Refining a helical binder against a bacterial sugar transporter domain, one candidate at a time

The binder in this tutorial covers a patch of its target built from two kinds of surface. One part is the face of a helix, lined mostly with small and greasy side chains. The other is a strand edge with alternating charged and greasy residues, flanked by loops that add a methionine and an arginine. The target is the PTS system N-acetylmuramic acid-specific EIIBC component from Enterobacteriaceae, a protein that helps bacteria take up a cell-wall sugar; the sequence used here may be one domain of it. The binder is an 80-residue helical miniprotein.

Every structure and every outcome described below was computed by a structure prediction model, and nothing was measured in a laboratory.

Target sequence: MEKTAALASHILQGIGGEKNIQRLENCMTRVRVEVHDDDQLDIAHLKQLPGVSGYVKQGQQHQLIVGPEKRRRSLMPCAH

Starting binder sequence: MSAMEEFLRLAERYVREGRDPNAFFREAIQRPRLIRLAVERVVDFVIRNDEFLEREGRFPSPAEAKRIFAEVVRDWRAAQ

Co-folded model of the target and the binder:
């Protein structure tokens, strides 16, 4: 999916590049990352990406909520 | 062996073994050659989970998430 590759490239840039990523996982509609250096994150940019409907920080974990805003309050099994 | 082929073989192993897709992404990110691919492909998987949510009105069960992952891995391979 070409649209997915463009979004992923912008996410990678917004989290400080591949050298800054420490951990990657998903939970349903969330991309969850931990980074080495939080100062390299551009959270404002990440929140404005088409296809990203939300951002949550939980401890050391940055979570990008994927999908239209209308589903951001769905009942999720992974609550973070 | 190319980074893409390495990535696909690892993903296909997780599918064959019926393992948690979340664990696949955690493992893939530990290999520097696979970091960019893991970010690109986790976005693809999360979007497919969002499409399920939109269609069914609920998140996929663990078994359904594994089936969705198997489908995306198959699509990734077919695109090669």
């Amino acid at each position: 999916m070409e649209k997915t590759a463009a979004l992923a490239s912008h996410i990678l840039q917004g989290i400080g590049g591949e050298k800054n990523i420490q951990r990657l996982e998903n939970c349903m509609t969330r991309v969850r990352v931990e980074v080495h250096d939080d100062d390299q994150l551009d959270i404002a940019h990440l929140k404005q990406l088409p296809g990203v409907s939300g951002y949550v920080k939980q401890g050391q974990q940055h979570q990008l909520i994927v999908g239209p805003e209308k589903r951001r309050r769905s009942l999720m099994p992974c609550a973070h | 062996m190319s980074a893409m082929e390495e990535f696909l073989r690892l993903a296909e192993r997780y599918v064959r073994e019926g393992r948690d897709p979340n664990a696949f992404f955690r493992e893939a990110i530990q290999r520097p050659r696979l970091i960019r691919l893991a970010v690109e492909r986790v976005v693809d998987f999360v979007i497919r989970n969002d499409e399920f949510l939109e269609r069914e009105g609920r998140f996929p069960s663990p078994a359904e998430a594994k089936r969705i992952f198997a489908e995306v891995v198959r699509d990734w391979r077919a695109a090669q």

In the starting model, the binder's third helix did most of the work. Its Val39, Val43 and Val46 lay against target residues Leu7, Ala8, Leu12, Val31 and Val66, while its Asp50 and Glu54 formed salt bridges with target Arg71. The second helix met the strand edge: binder Phe25 and Ile29 touched target Leu24, and binder Arg26 paired with target Glu25. Each candidate below was compared with the running best, the strongest design up to that point.

The first candidate carried a single mutation, Val46Ala, in the middle of the third helix. It came out ahead in the prediction and became the running best. Val46 had touched target Thr29, Val31 and Val66; the smaller Ala46 kept Thr29 and Val66 but let go of Val31. A likely reason is that a short side chain suits a tight spot here, although the contact list alone, being shorter, does not show it.

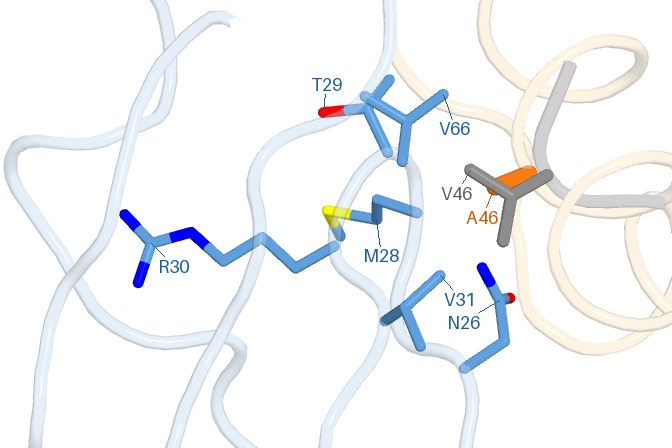
Val46Ala on the binder, with the old side chain in gray, the new one in orange, and target residues Asn26, Met28, Thr29, Arg30, Val31 and Val66 in blue. Here and below, any dashes link polar atoms that lie close in one sampled model; the discussion ignores those that don't recur across predictions.

The second candidate combined Phe7Leu, in the first helix, with Phe45Tyr, in the third. The pair outperformed the running best in silico and was carried forward. Residue 7 had no steady contact with the target before or after. Residue 45 lay against target Asn26 in both forms, and tyrosine kept the aromatic ring while adding a polar hydroxyl, which may suit a polar neighbor. Because the mutations were made together, the gain cannot be assigned to either.

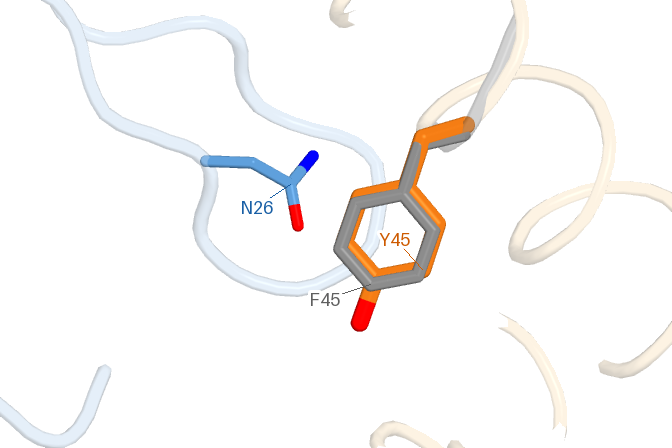
Phe45Tyr on the binder, beside target residue Asn26.

The third candidate changed two neighbors in the second helix, Phe25Asp and Arg26Phe, so that the greasy and charged positions traded character. It came out behind in the prediction, and the running best stayed as it was. Phe25 had rested on target Leu24, while Arg26 had formed a salt bridge with target Glu25. In the new model, Asp25 bridged to target Arg23 but sat near the like-charged Glu25, and Phe26 took over the contact with Leu24. The swap rebuilt both kinds of contact, so the loss may reflect the new clash of negative charges; the model does not say which mutation mattered more.

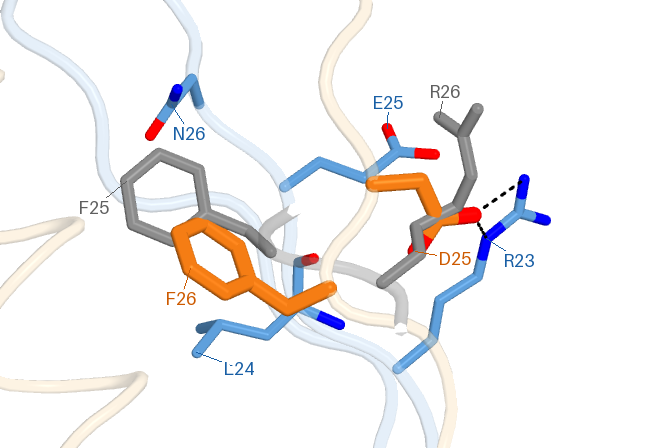
Phe25Asp and Arg26Phe on the binder, facing target residues Arg23, Leu24, Glu25 and Asn26.

The fourth candidate was Phe59Leu, in the loop after the third helix. It was predicted to bind about as well as the running best, which was kept. Both side chains touched target Met28. Leucine is smaller and lacks the ring, but it is still greasy, which is probably enough for a methionine neighbor.

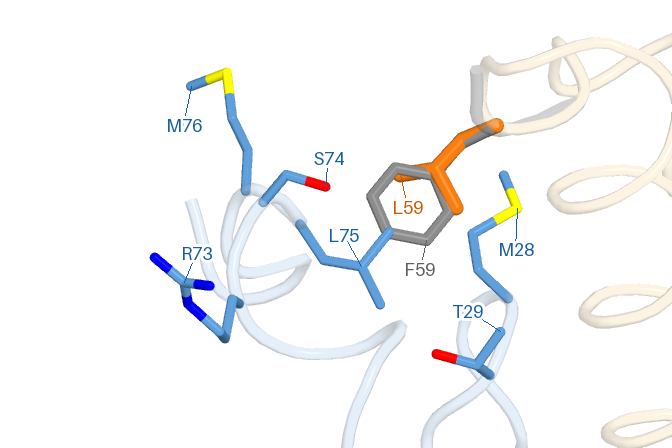
Phe59Leu on the binder, near target residues Met28, Thr29, Arg73, Ser74, Leu75 and Met76.

The fifth candidate paired Arg26Met, in the second helix, with Val39Ala, in the third. In silico it neither gained nor lost ground, and it was not carried forward. Met26 still touched target Arg23 and Glu25, but it gave up the salt bridge with Glu25 along with the nearby like charge of Arg23. Ala39 kept only a light touch on target Ala8 and Leu12, where Val39 had made fuller contact. One reading is that losing an attraction and a repulsion together roughly cancelled at position 26, but the paired mutations could also have masked each other.

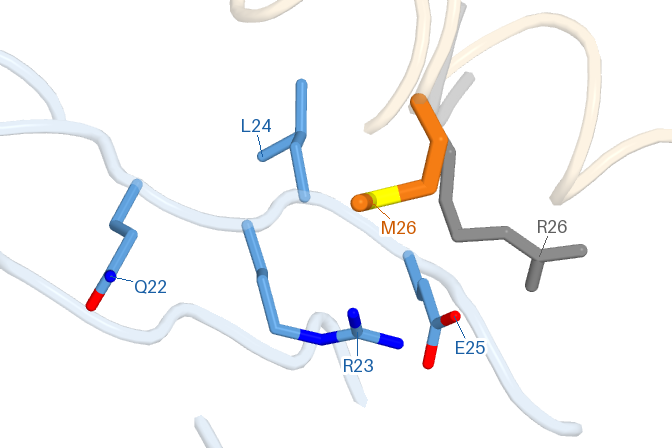
Arg26Met on the binder, alongside target residues Gln22, Arg23, Leu24 and Glu25.

The sixth candidate was Ala65Val, in the fourth helix. It was expected neither to help nor to hurt, and the running best stood. Neither side chain had a steady contact with the target, which fits the flat result. The model did lose a hydrogen bond from the binder's Asn49 side chain to the backbone of target Met28, apparently at no cost.

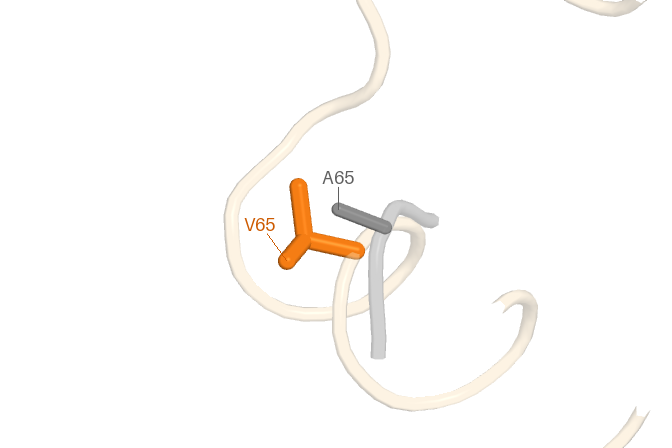
Ala65Val on the binder, with no target residue close enough to be drawn.

The seventh candidate placed two positive charges on the third helix, Ile47Arg and Asp50Lys. It underperformed in silico and was set aside. Ile47 had only grazed target Thr4 and Val66; Arg47 hydrogen-bonded to Thr4 and lay against Val66. Asp50 had held a salt bridge with target Arg71, and Lys50 replaced it with a hydrogen bond to the backbone of target Pro68. Binder Val43 also lost its contacts with target Leu7 and Ala8. Putting a positive charge where a negative one had faced an arginine is a plausible cause, but the two mutations were not separated here.

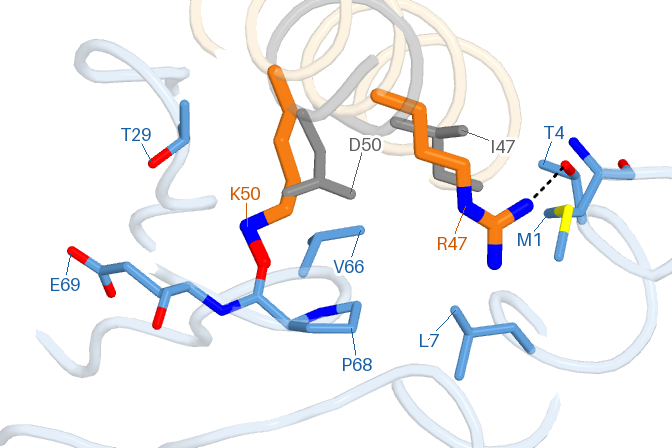
Ile47Arg and Asp50Lys on the binder, near target residues Met1, Thr4, Leu7, Thr29, Val66, Pro68 and Glu69.

The eighth candidate carried three mutations: Asn22Val in the second helix, and Arg41Met and Asp44Glu in the third. Together they were predicted to boost binding, and this candidate became the running best. Asn22 had touched target Glu25 and hydrogen-bonded to the backbone of target Asn26; Val22 kept the first contact and lost the second. Arg41 had only brushed target Met1, and Met41 had no steady contact. Glu44 touched target Met1 and Thr4 more lightly than Asp44 had touched Met1. These contacts do not account for the gain, and no single mutation can claim it.

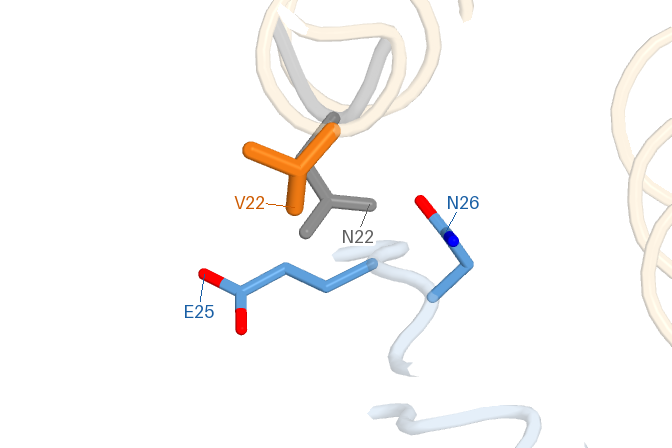
Asn22Val on the binder, near target residues Glu25 and Asn26.

The ninth candidate was Glu44Asn, in the third helix. It came out level with the running best, which was retained. Glu44 had lightly touched target Met1 and Thr4, while Asn44 settled more firmly against Thr4 alone. The negative charge had no positive partner listed on the target, so its removal probably cost little.

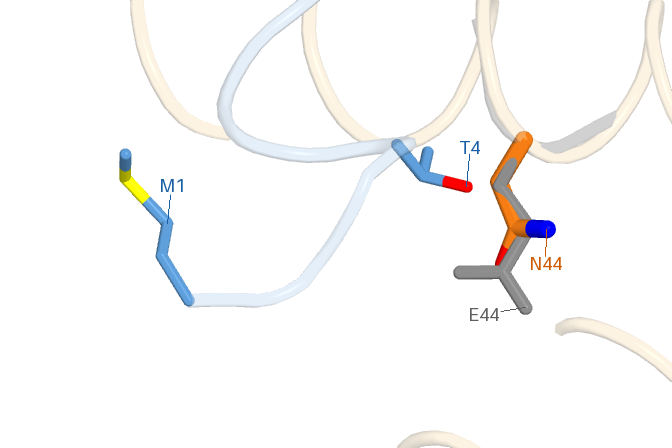
Glu44Asn on the binder, near target residues Met1 and Thr4.

The tenth candidate was Asp50Asn, near the end of the third helix. The prediction showed no real difference, and the running best remained. Asp50 had made a salt bridge with target Arg71; the uncharged Asn50 instead lay against target Thr29 and Gly67. The binder's Glu54 lost its own salt bridge with Arg71 as well. Neutralizing this position appears tolerable, perhaps because the new contacts made up for the lost charge pairing.

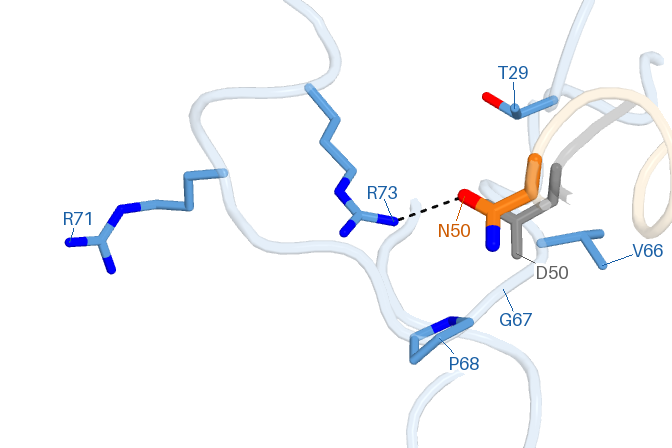
Asp50Asn on the binder, near target residues Thr29, Val66, Gly67, Pro68, Arg71 and Arg73.

The eleventh candidate joined Ala38Ser and Glu54Gln, both in the third helix. It was predicted to perform on a par with the running best and was not adopted. Residue 38 only skimmed target Leu24 in either form. Glu54 had bridged to target Arg71, and Gln54 kept the contact through a hydrogen bond. An uncharged polar group can still partner an arginine, which may be why little changed.

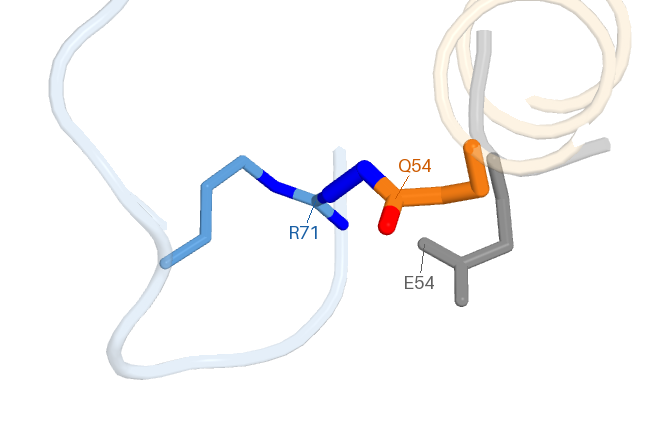
Glu54Gln on the binder, facing target residue Arg71.

The twelfth candidate was Glu54Ala, at the same position but without a partner mutation. Again the prediction was about even, and the running best was kept. Ala54 still touched target Arg71, but the salt bridge was gone. This isolates the point: the charge at position 54 seems to add little to the predicted binding.

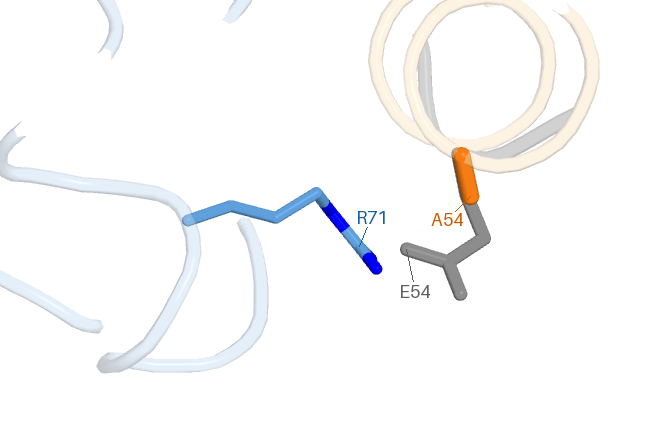
Glu54Ala on the binder, facing target residue Arg71.

The thirteenth candidate was Val43Phe, at the center of the third helix. It was predicted to diminish binding, and the running best held. Val43 had nestled against target Thr4, Leu7 and Ala8. Phe43 kept Leu7, dropped the other two, and reached target Ile11, Val31, Leu64 and Val66 instead. More greasy contacts did not bring a better result, so the likely problem is the size of the ring.

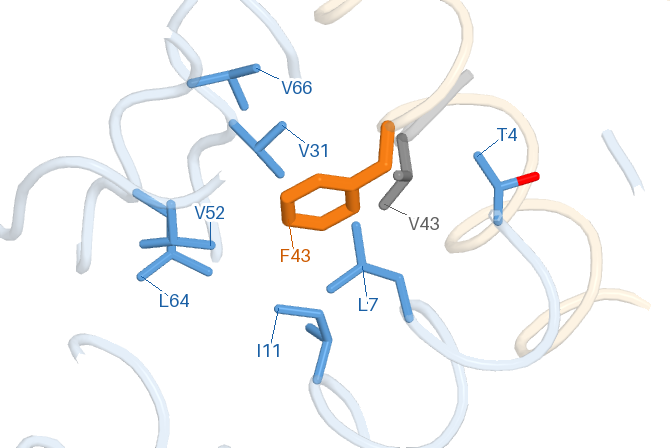
Val43Phe on the binder, among target residues Thr4, Leu7, Ile11, Val31, Val52, Leu64 and Val66.

The fourteenth candidate was Ala46Phe, returning to the position changed in the first. It fell far behind in the prediction and was dropped. Ala46 had touched target Thr29 and Val66, but the model could not place the Phe46 version with confidence, so its contacts cannot be read. The large ring was probably too bulky, in line with the earlier gain from shortening valine to alanine.

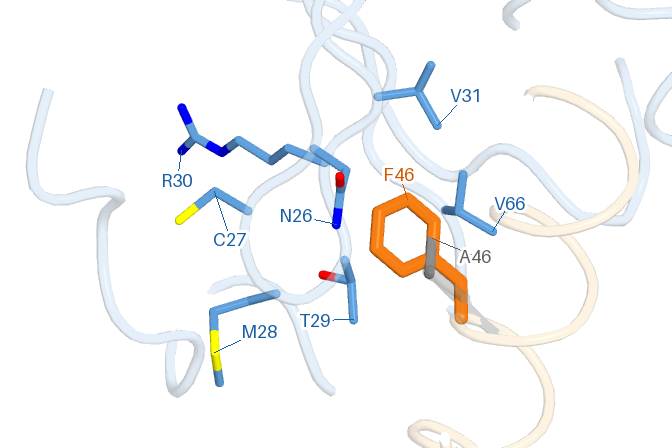
Ala46Phe on the binder, near target residues Asn26, Cys27, Met28, Thr29, Arg30, Val31 and Val66.

The fifteenth candidate combined Val22Asn in the second helix with Glu40Thr and Glu54Leu in the third. It was predicted to match the running best, which stayed in place. Asn22 regained its hydrogen bond to the backbone of target Asn26. Thr40 touched target Thr4 and Ala5 where Glu40 had touched Ala5 and Ala8, and Leu54 moved from target Arg71 to Arg72. Gains and losses may have offset one another, so no one mutation can be judged.

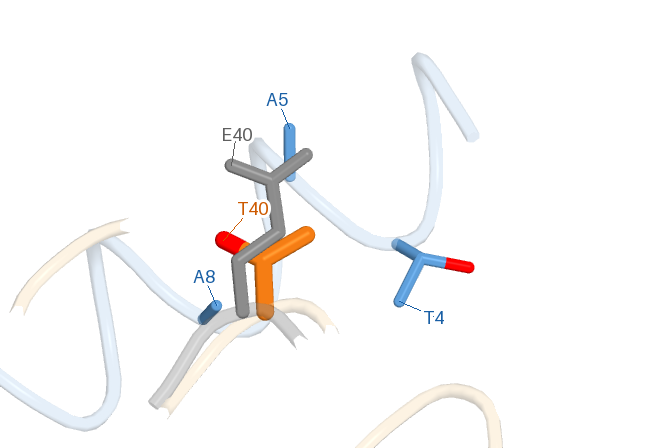
Glu40Thr on the binder, near target residues Thr4, Ala5 and Ala8.

The sixteenth candidate made the third helix greasier with Ala38Leu, Val43Ile and Glu44Ile. It was expected to hurt binding badly, and the running best was unchanged. Yet Leu38 still only skimmed target Leu24, Ile43 kept all of valine's contacts and added target Ile11, and Ile44 rested on target Thr4. The contacts do not explain so large a drop, and the three mutations were not tested apart.

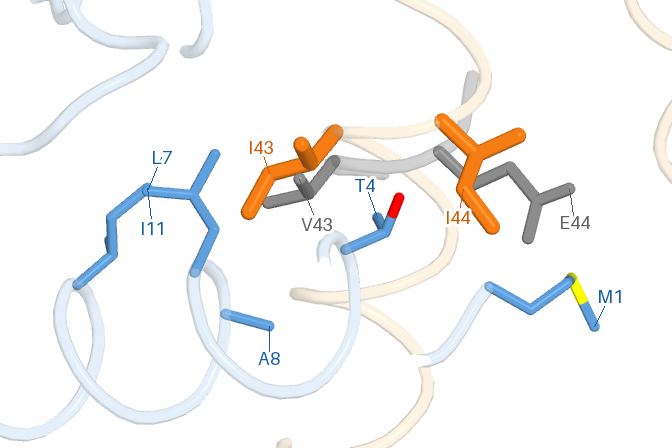
Val43Ile and Glu44Ile on the binder, near target residues Met1, Thr4, Leu7, Ala8 and Ile11.

The seventeenth candidate was Ile47Met, in the third helix. It landed level with the running best and was not carried forward. Ile47 had grazed target Thr4 and Val66, while Met47 made a fuller contact with Val66 only. Both side chains are greasy and similar in size, which fits the even result.

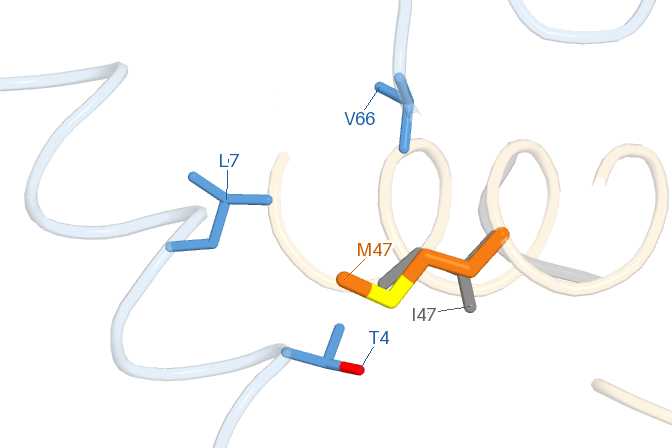
Ile47Met on the binder, near target residues Thr4, Leu7 and Val66.

The overall best was therefore the eighth candidate, which carried Phe7Leu, Asn22Val, Arg41Met, Asp44Glu, Phe45Tyr and Val46Ala relative to the start. It was predicted to bind far better than the starting design, with a confidently modelled interface.

Final binder sequence: MSAMEELLRLAERYVREGRDPVAFFREAIQRPRLIRLAVEMVVEYAIRNDEFLEREGRFPSPAEAKRIFAEVVRDWRAAQ

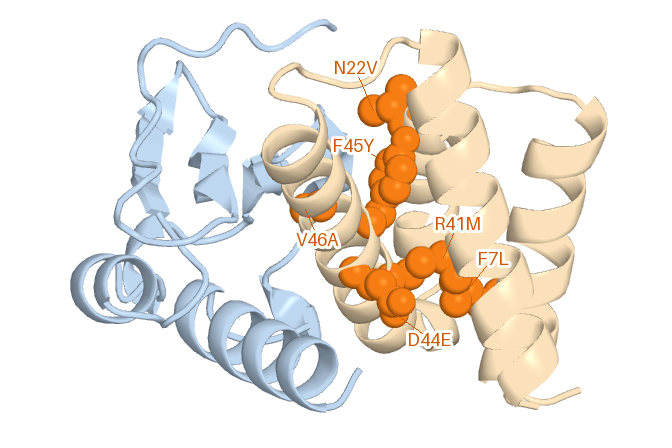
The whole final complex, with the target in pale blue, the binder in pale orange, and the side chains that differ from the start shown as orange spheres.

What the predictions favor for this target is a third helix that stays slim where it meets the greasy patch. Position 46, against target Thr29 and Val66, favored alanine over valine and strongly disfavored phenylalanine. Position 43, against target Thr4, Leu7 and Ala8, favored valine over phenylalanine; isoleucine appeared only in a poor triple, so it remains unresolved. Position 45, beside target Asn26, accepted an aromatic side chain, with tyrosine arriving in a favorable pair.

At the strand edge, the predictions favored keeping a greasy residue at 25 and a charged one at 26 over swapping them, though methionine at 26 was tolerated in a pair. Near target Arg71, the negative charges at 50 and 54 looked dispensable: asparagine at 50 and alanine at 54 each held level. Adding positive charges at 47 and 50 together is best avoided, while methionine at 47 and leucine at 59 were acceptable. Position 22 was part of both a favorable triple and an even one, so its preference between valine and asparagine is still open. Binder Ile29, Ile35, Arg36 and Val42 also touch the target in the final model, but they were never varied, so their importance is still only a guess.